# Interface swaps in a minibinder for a Rosaceae NB-ARC domain-containing protein

The target was an NB-ARC domain-containing protein from Rosaceae, possibly a single domain of it. Its binding site spanned a series of strands and nearby loops and helices, presenting aromatic, aliphatic and charged side chains. All structures and outcomes were computed predictions, not laboratory measurements.

Target sequence: MASCSKLDTLPHGMNLNSHEKLSIAYCNGLTPILEQGLSSNLTHLTIWKPYNCKPLSHWGLTLNRLTSLKELWLGGVDLRLSSFPPEGEEMLLPKSLIILNISDFPNLRHPSSQGYRFLTSLESLEICDCPKLEYFPEDLALSLTQLRIYDHCPVLRKRYKPGNAKDWAIIAHIPYIDIGDLPLEQ

Starting binder, 63 residues: MSLREKIEKLESLLDSVGDDGEVVVEIDGDDDLTLVAVGSADEVREFLRRLIRTLERREASER

Co-folded model of the target and the binder:
Amino acid sequence: MASCSKLDTLPHGMNLNSHEKLSIAYCNGLTPILEQGLSSNLTHLTIWKPYNCKPLSHWGLTLNRLTSLKELWLGGVDLRLSSFPPEGEEMLLPKSLIILNISDFPNLRHPSSQGYRFLTSLESLEICDCPKLEYFPEDLALSLTQLRIYDHCPVLRKRYKPGNAKDWAIIAHIPYIDIGDLPLEQ
Amino acid sequence: MSLREKIEKLESLLDSVGDDGEVVVEIDGDDDLTLVAVGSADEVREFLRRLIRTLERREASER
């Protein structure tokens, strides 16, 4: 297994502490890397489908410490999670965040009530392959400039379709709306 | 680096993924990008395709 088995290195002897942009996919040793801490210089982070990773509720302030982070993509990082961020984890996401992508959460049903409270810089929200998710975090609608919901998100796409006037009105003020194959109607 | 340039680099990388074994990939980028993907060739291709698709949707909104 060519994996992230060392606490501060990759299989190539790479030092993660010097990078501004990092994407890690299918890593078996992600938990030790998170426990050591990622560089505070990171501006972009993607974590995609890690193996054997502890649940999001156990990550603590690992992501919040990334005070320069502008873009975060979390894909399939907690397959059992029903609410994102987990309830009680209002400080999971760093305040600096501009773009958030959440993908491949097969059991996610609801946004948490307090997890978005401090995201005053967030401009773009992208949701991909979250098949059971019933709402996006609608409190963000007043500040988002872009909303993208694509691929297998059938419950969200049914809720926020043109012609469903009540729910469409919640997002209608967002300048860019890209929801699957649905026509964009004003 | 523009979104189109990133997409083209990722497409080239996708074409270079072999058919067997686990793959570790690193993009040596002029913006200090490090991409690490560890898994079967099919898993690595799945990840690269998802990155490309995400960037393509963002590119469509740049106009």

Each mutant was built from, and compared with, the current lead, initially the starting binder. Swapped residues belong to the binder, and their contact partners to the target.

## Tyrosine in place of Glu26, leucine in place of Arg58

Glu26, on the first strand, lay against target Met14, while Arg58, on the second helix, formed salt bridges with Glu71 and Glu126. Under these swaps, predicted binding was far worse. The mutant could not be placed reliably on the target. Leucine cannot form salt bridges, a plausible but unconfirmed cause.

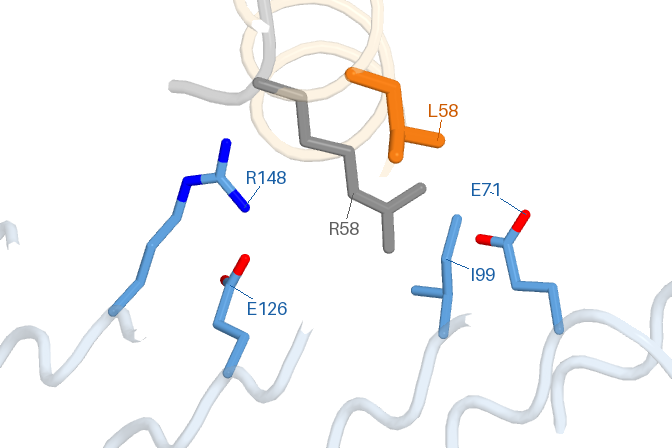
Leucine in place of Arg58, with the old side chain gray, the new one orange, and target Glu71, Ile99, Glu126 and Arg148 blue. Here and below, any dashes link polar atoms that lie close in one sampled model; the text counts only contacts that most of the models share.

## Arginine in place of Val24, alanine in place of Arg57

Val24, on the first strand, grazed target Pro11; helical Arg57 rested on Tyr150 and paired with Asp178. The swaps were judged a non-event for predicted binding. Arg24 packed against Pro11, while Ala57 only brushed Arg148 and Tyr176. Either Arg57 contributed little or gains elsewhere offset its loss.

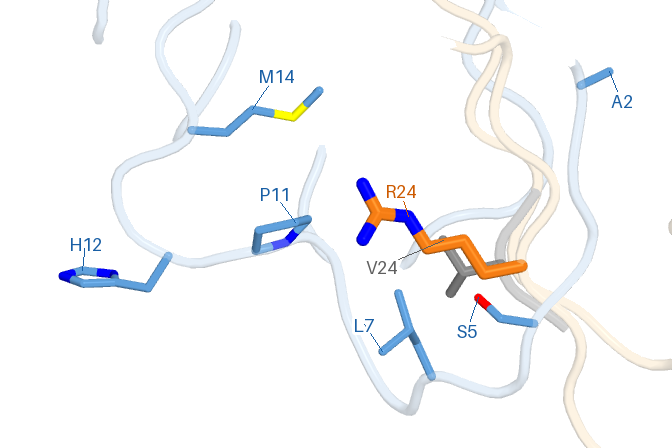
Arginine in place of Val24, near target Pro11 and Met14.

## Histidine in place of Leu33, isoleucine in place of Val36

Leu33, in a loop, contacted target Lys21. Val36, on the second strand, touched Leu10 and made backbone hydrogen bonds with Ser23 and Ala25. As a result of the swaps, predicted affinity was gained, and the mutant became the current lead. His33 added Leu22 packing and a hydrogen bond to Ser23, while the larger Ile36 also reached Met14. Either could have reinforced the strand pairing.

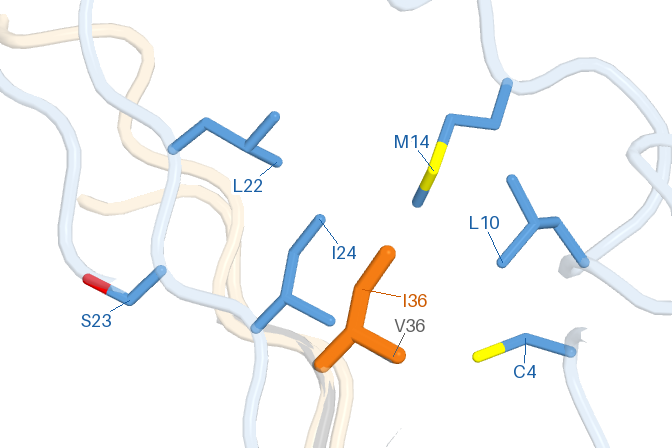
Isoleucine in place of Val36, near target Leu10, Met14 and Ser23.

## Isoleucine in place of Leu35, aspartate in place of Glu43, histidine in place of Phe47, leucine in place of Arg57

Leu35, on the second strand, touched target Ser23. Along the second helix, Glu43 hydrogen-bonded to Tyr26 and Tyr51, Phe47 nestled against Ala25, Tyr26, Thr46 and Trp48, and Arg57 engaged Tyr150, Asp178 and Asp181. Predicted affinity after the swaps was greatly reduced. Ile35 kept its contact, but Asp43 lost the Tyr26 bond and Leu57 the salt bridges. His47 retained only Ala25 and Trp48, suggesting that a smaller, polar ring filled this largely hydrophobic patch poorly.

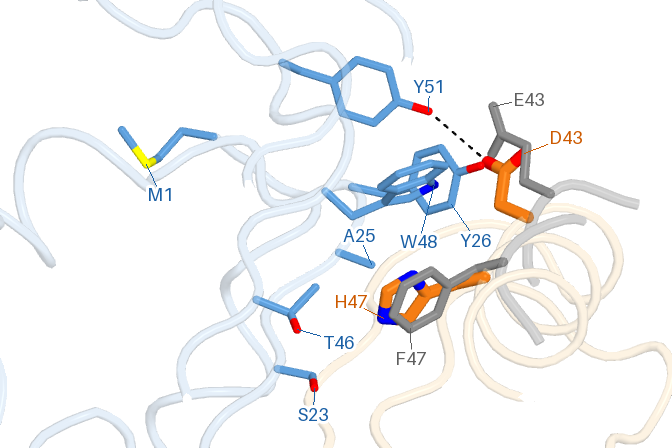
Histidine in place of Phe47 and aspartate in place of Glu43, near target Tyr26, Trp48 and Tyr51.

## Isoleucine in place of Arg53, lysine in place of Arg58

On the second helix, Arg53 paired with target Asp151, and Arg58 with Glu71 and Glu126. The mutant was predicted to bind less strongly than the current lead. Ile53 made no lasting contact, although binder Arg57 took over Asp151. Lys58 held only Glu71, perhaps because lysine lacks arginine's broad, forked tip.

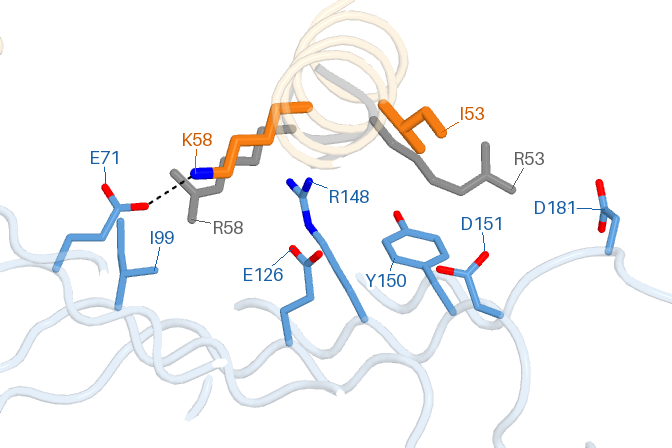
Lysine in place of Arg58 and isoleucine in place of Arg53, near target Glu71, Glu126 and Asp151.

## Valine in place of Thr54, alanine in place of Ser61

Both helical residues made hydrogen bonds, Thr54 to target Tyr150 and Ser61 to Arg148. Under these swaps, modelled binding was essentially unaffected. Val54 leaned on Trp73, and Ala61 kept serine's contact with Tyr176. Nonpolar packing apparently sufficed here.

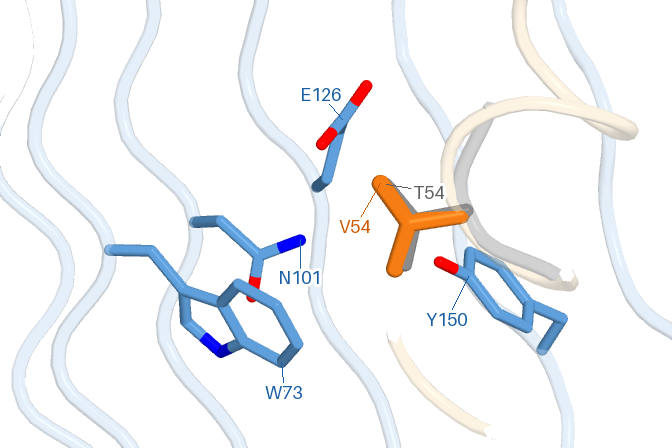
Valine in place of Thr54, near target Trp73 and Tyr150.

## Phenylalanine in place of Ile36, glutamine in place of Val38

Ile36 touched target Leu10 and Met14, and Val38, in the following loop, touched Ala2. The pair appeared to be neutral for predicted binding. Phe36 shifted to Leu7 and Pro11, and Gln38 hydrogen-bonded to the Leu7 backbone. The strand pairing survived, which may explain the tolerance.

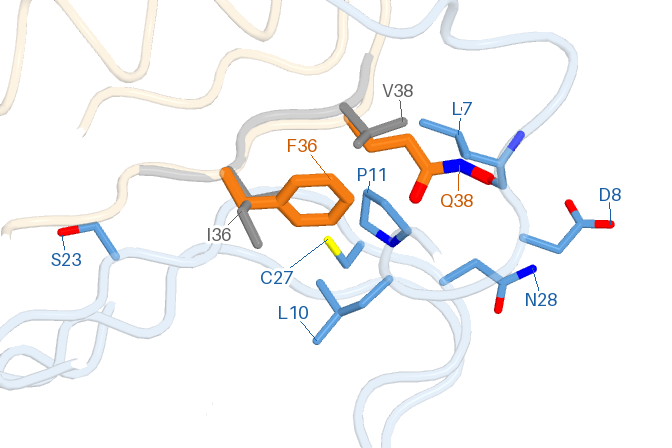
Phenylalanine in place of Ile36 and glutamine in place of Val38, near target Leu7, Leu10 and Pro11.

## Arginine in place of Glu46, methionine in place of Arg57

Helical Glu46 bonded to target Tyr26 and Lys49, and Arg57 engaged Tyr150, Asp178 and Asp181. Predicted affinity was neither gained nor lost. Arg46 settled against Trp48, and Met57 kept only Tyr150, suggesting that the lost salt bridges were dispensable.

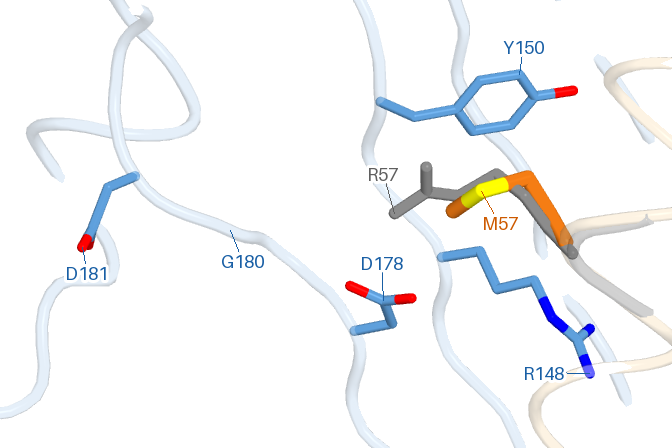
Methionine in place of Arg57, near target Tyr150, Asp178 and Asp181.

## Tyrosine in place of Arg58, serine in place of Ala60

Arg58 bridged target Glu71 and Glu126 and touched Arg148; Ala60, near the helix end, skimmed Tyr176. Computed affinity after the swaps was reduced. Tyr58 hydrogen-bonded to Glu126 but formed no salt bridges, and Ser60 found no stable partner. A neutral ring probably suited the acidic pair poorly.

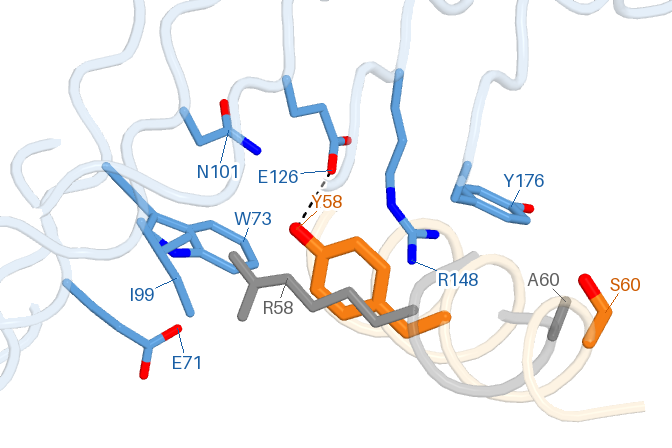
Tyrosine in place of Arg58 and serine in place of Ala60, near target Glu71, Glu126 and Tyr176.

## Leucine in place of Val25, tyrosine in place of His33, leucine in place of Phe47, asparagine in place of Leu51

Val25, on the first strand, had no regular partner. His33 bonded to target Ser23, Phe47 filled the Trp48 patch, and helical Leu51 lay against Trp73. The mutant was predicted to bind far less strongly than the current lead. No dependable binding arrangement emerged, so disrupted packing against the tryptophans remained only a possible explanation.

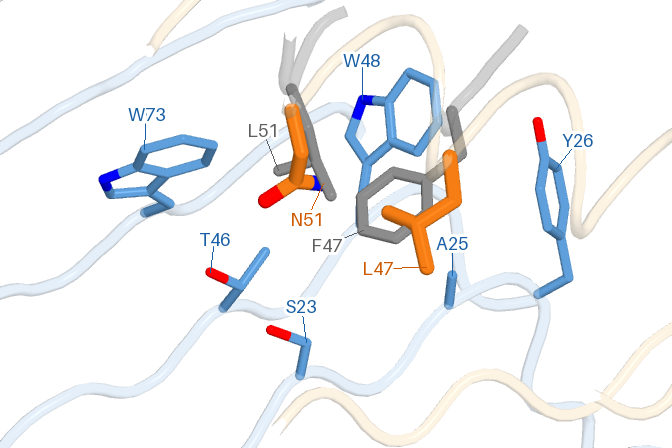
Leucine in place of Phe47 and asparagine in place of Leu51, near target Trp48 and Trp73.

## Asparagine in place of Val44, tyrosine in place of Phe47, proline in place of Arg57, threonine in place of Ala60

Along the second helix, Val44 and Ala60 grazed target Tyr26 and Tyr176, respectively, while Phe47 occupied the Trp48 patch and Arg57 lay on Tyr150. Under these swaps, predicted binding was worse. Asn44 stayed marginal, Thr60 lost contact, and Tyr47 exchanged Tyr26 for Trp73. Pro57 touched only Arg148 and may have distorted the helix.

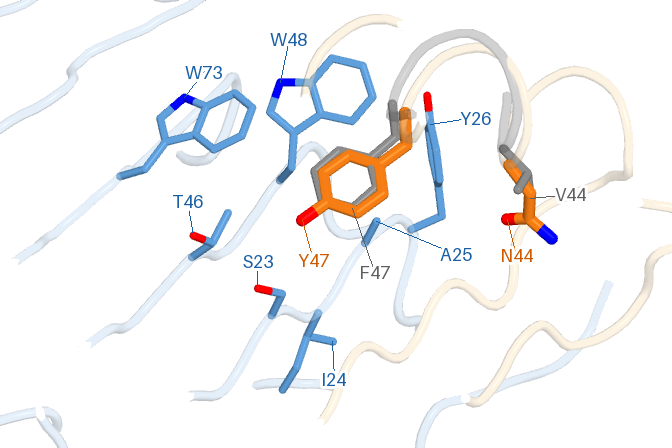
Tyrosine in place of Phe47 and asparagine in place of Val44, near target Tyr26, Trp48 and Trp73.

## Arginine in place of Thr34, phenylalanine in place of Leu35, arginine in place of Glu43, tyrosine in place of Arg58

Thr34, on the second strand, bonded to target His19 and the Lys21 and Ser23 backbones. Leu35 touched Ser23, Glu43 held Tyr26 and Tyr51, and Arg58 bridged Glu71 and Glu126. Together, the swaps amounted to a loss for predicted binding. Arg34, Phe35 and Arg43 kept most contacts, but the binder shifted and Tyr58 again lacked salt bridges. Either change could have contributed.

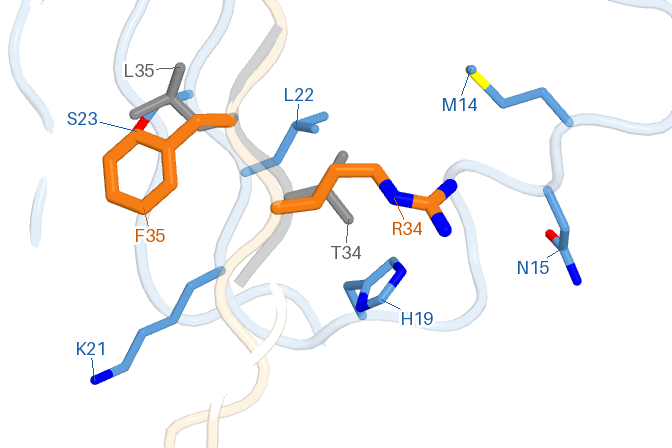
Arginine in place of Thr34 and phenylalanine in place of Leu35, near target His19, Lys21 and Ser23.

## Proline in place of Thr34, aspartate in place of Val38

Thr34 bonded to target His19, Lys21 and Ser23, while Val38 touched Ala2 and paired with the Ala25 backbone. The swaps brought a gain in predicted affinity, making this mutant the current lead. Pro34 packed against His19 and kept only the Ser23 backbone bond; Asp38 retained Ala25 and touched Cys27. These contacts did not explain the gain, though proline may have stiffened the strand's start.

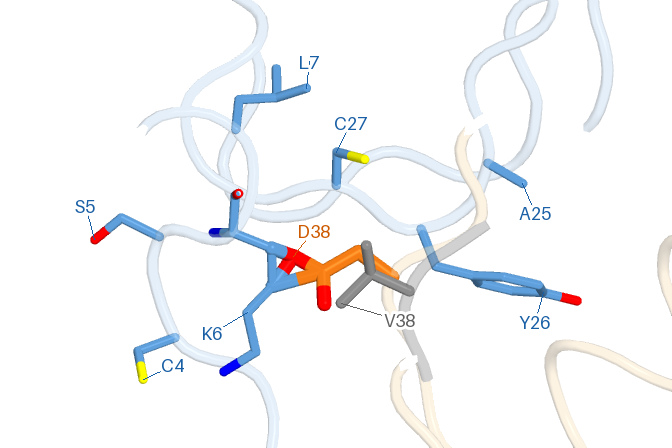
Aspartate in place of Val38, near target Cys4, Ala25 and Cys27.

## Glycine in place of Asp32, tryptophan in place of Leu51, methionine in place of Arg57, alanine in place of Ser61

Loop residue Asp32 bonded to target His19. On the second helix, Leu51 touched Trp73, Arg57 paired with Asp178, and Ser61 bonded to Arg148. Predicted affinity improved, and the mutant became the current lead. Trp51 spanned Ser23 and Trp73, while Met57 and Ala61 kept only packing on Tyr150 and Tyr176, respectively. Gly32 made little contact, but binder Glu26 now reached His19 and binder Asp28 reached Lys21. Met57 and Ala61 had appeared in neutral mutants, hinting at the larger ring or more flexible loop, though neither was tested alone.

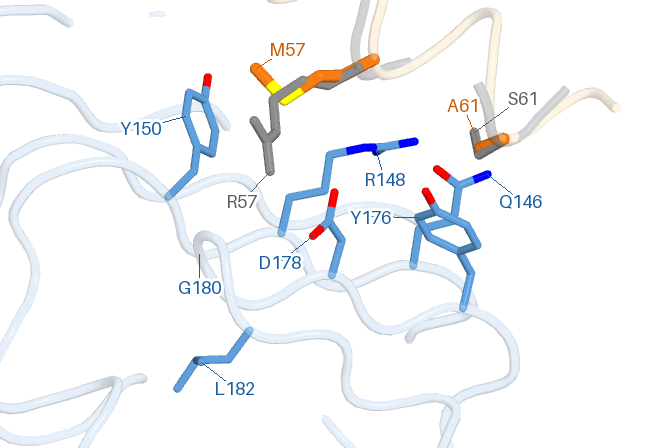
Methionine in place of Arg57 and alanine in place of Ser61, near target Arg148, Tyr150 and Tyr176.

## Lysine in place of Arg50, isoleucine in place of Thr54

Helical Arg50 lay against target Trp48, Trp73 and Cys128 and paired with Asp104 and Asp129; Thr54 touched Trp73 and bonded to Tyr150. The mutant was predicted to bind about as strongly as the current lead and was not retained. Lys50 lost Cys128 but kept the salt bridges, and Ile54 packed against Trp73, Glu126 and Tyr150. Preserving the charge and packing was apparently enough.

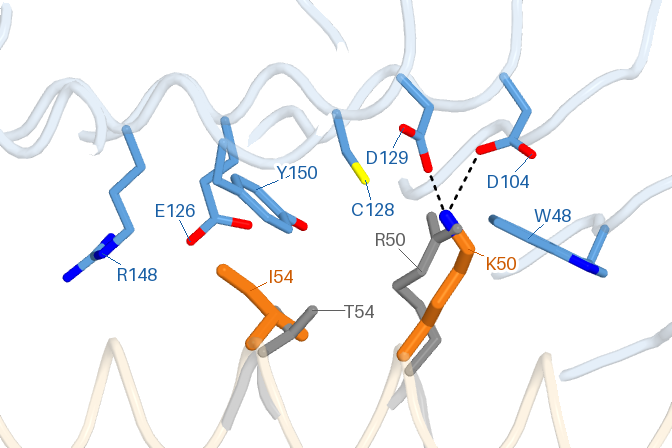
Lysine in place of Arg50 and isoleucine in place of Thr54, near target Trp48, Asp104, Asp129 and Tyr150.

## Final design and target preferences

The best design carried Gly32, His33, Pro34, Ile36, Asp38, Trp51, Met57 and Ala61. Its interface was modelled with confidence, and its predicted binding was far better than the starting binder's.

Final sequence: MSLREKIEKLESLLDSVGDDGEVVVEIDGDDGHPLIADGSADEVREFLRRWIRTLEMREAAER

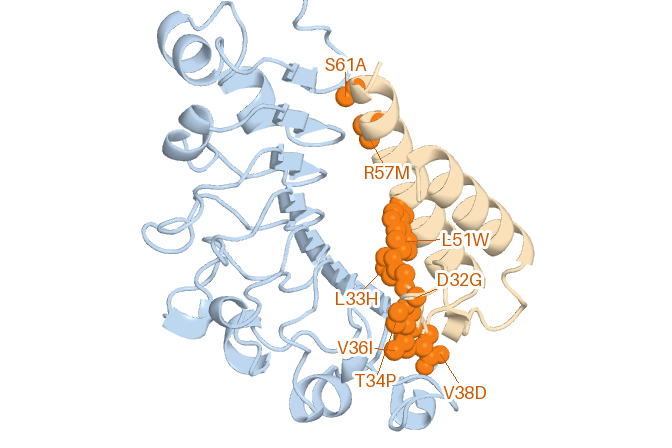
The final complex, with the target pale blue, the binder pale orange, and side chains differing from the start as orange spheres.

The predictions favored a binder strand paired with the backbone of target Ser23 and Ala25, with histidine at binder position 33, proline at 34, a sizeable hydrophobic side chain at 36 and aspartate at 38. On the helix, they favored phenylalanine at 47 against target Trp48, tryptophan at 51 against Trp73, a positive charge at 50 for Asp104 and Asp129, and arginine at 58 for Glu71 and Glu126. Binder positions 54, 57 and 61 accepted nonpolar side chains.

The predictions argued against replacing binder Phe47 or Arg58, since every mutant that did so fared worse. More tentatively, they discouraged replacing Glu43 or Arg53, or putting proline within the helix. Because swaps were always combined, these position-level preferences remained inferences.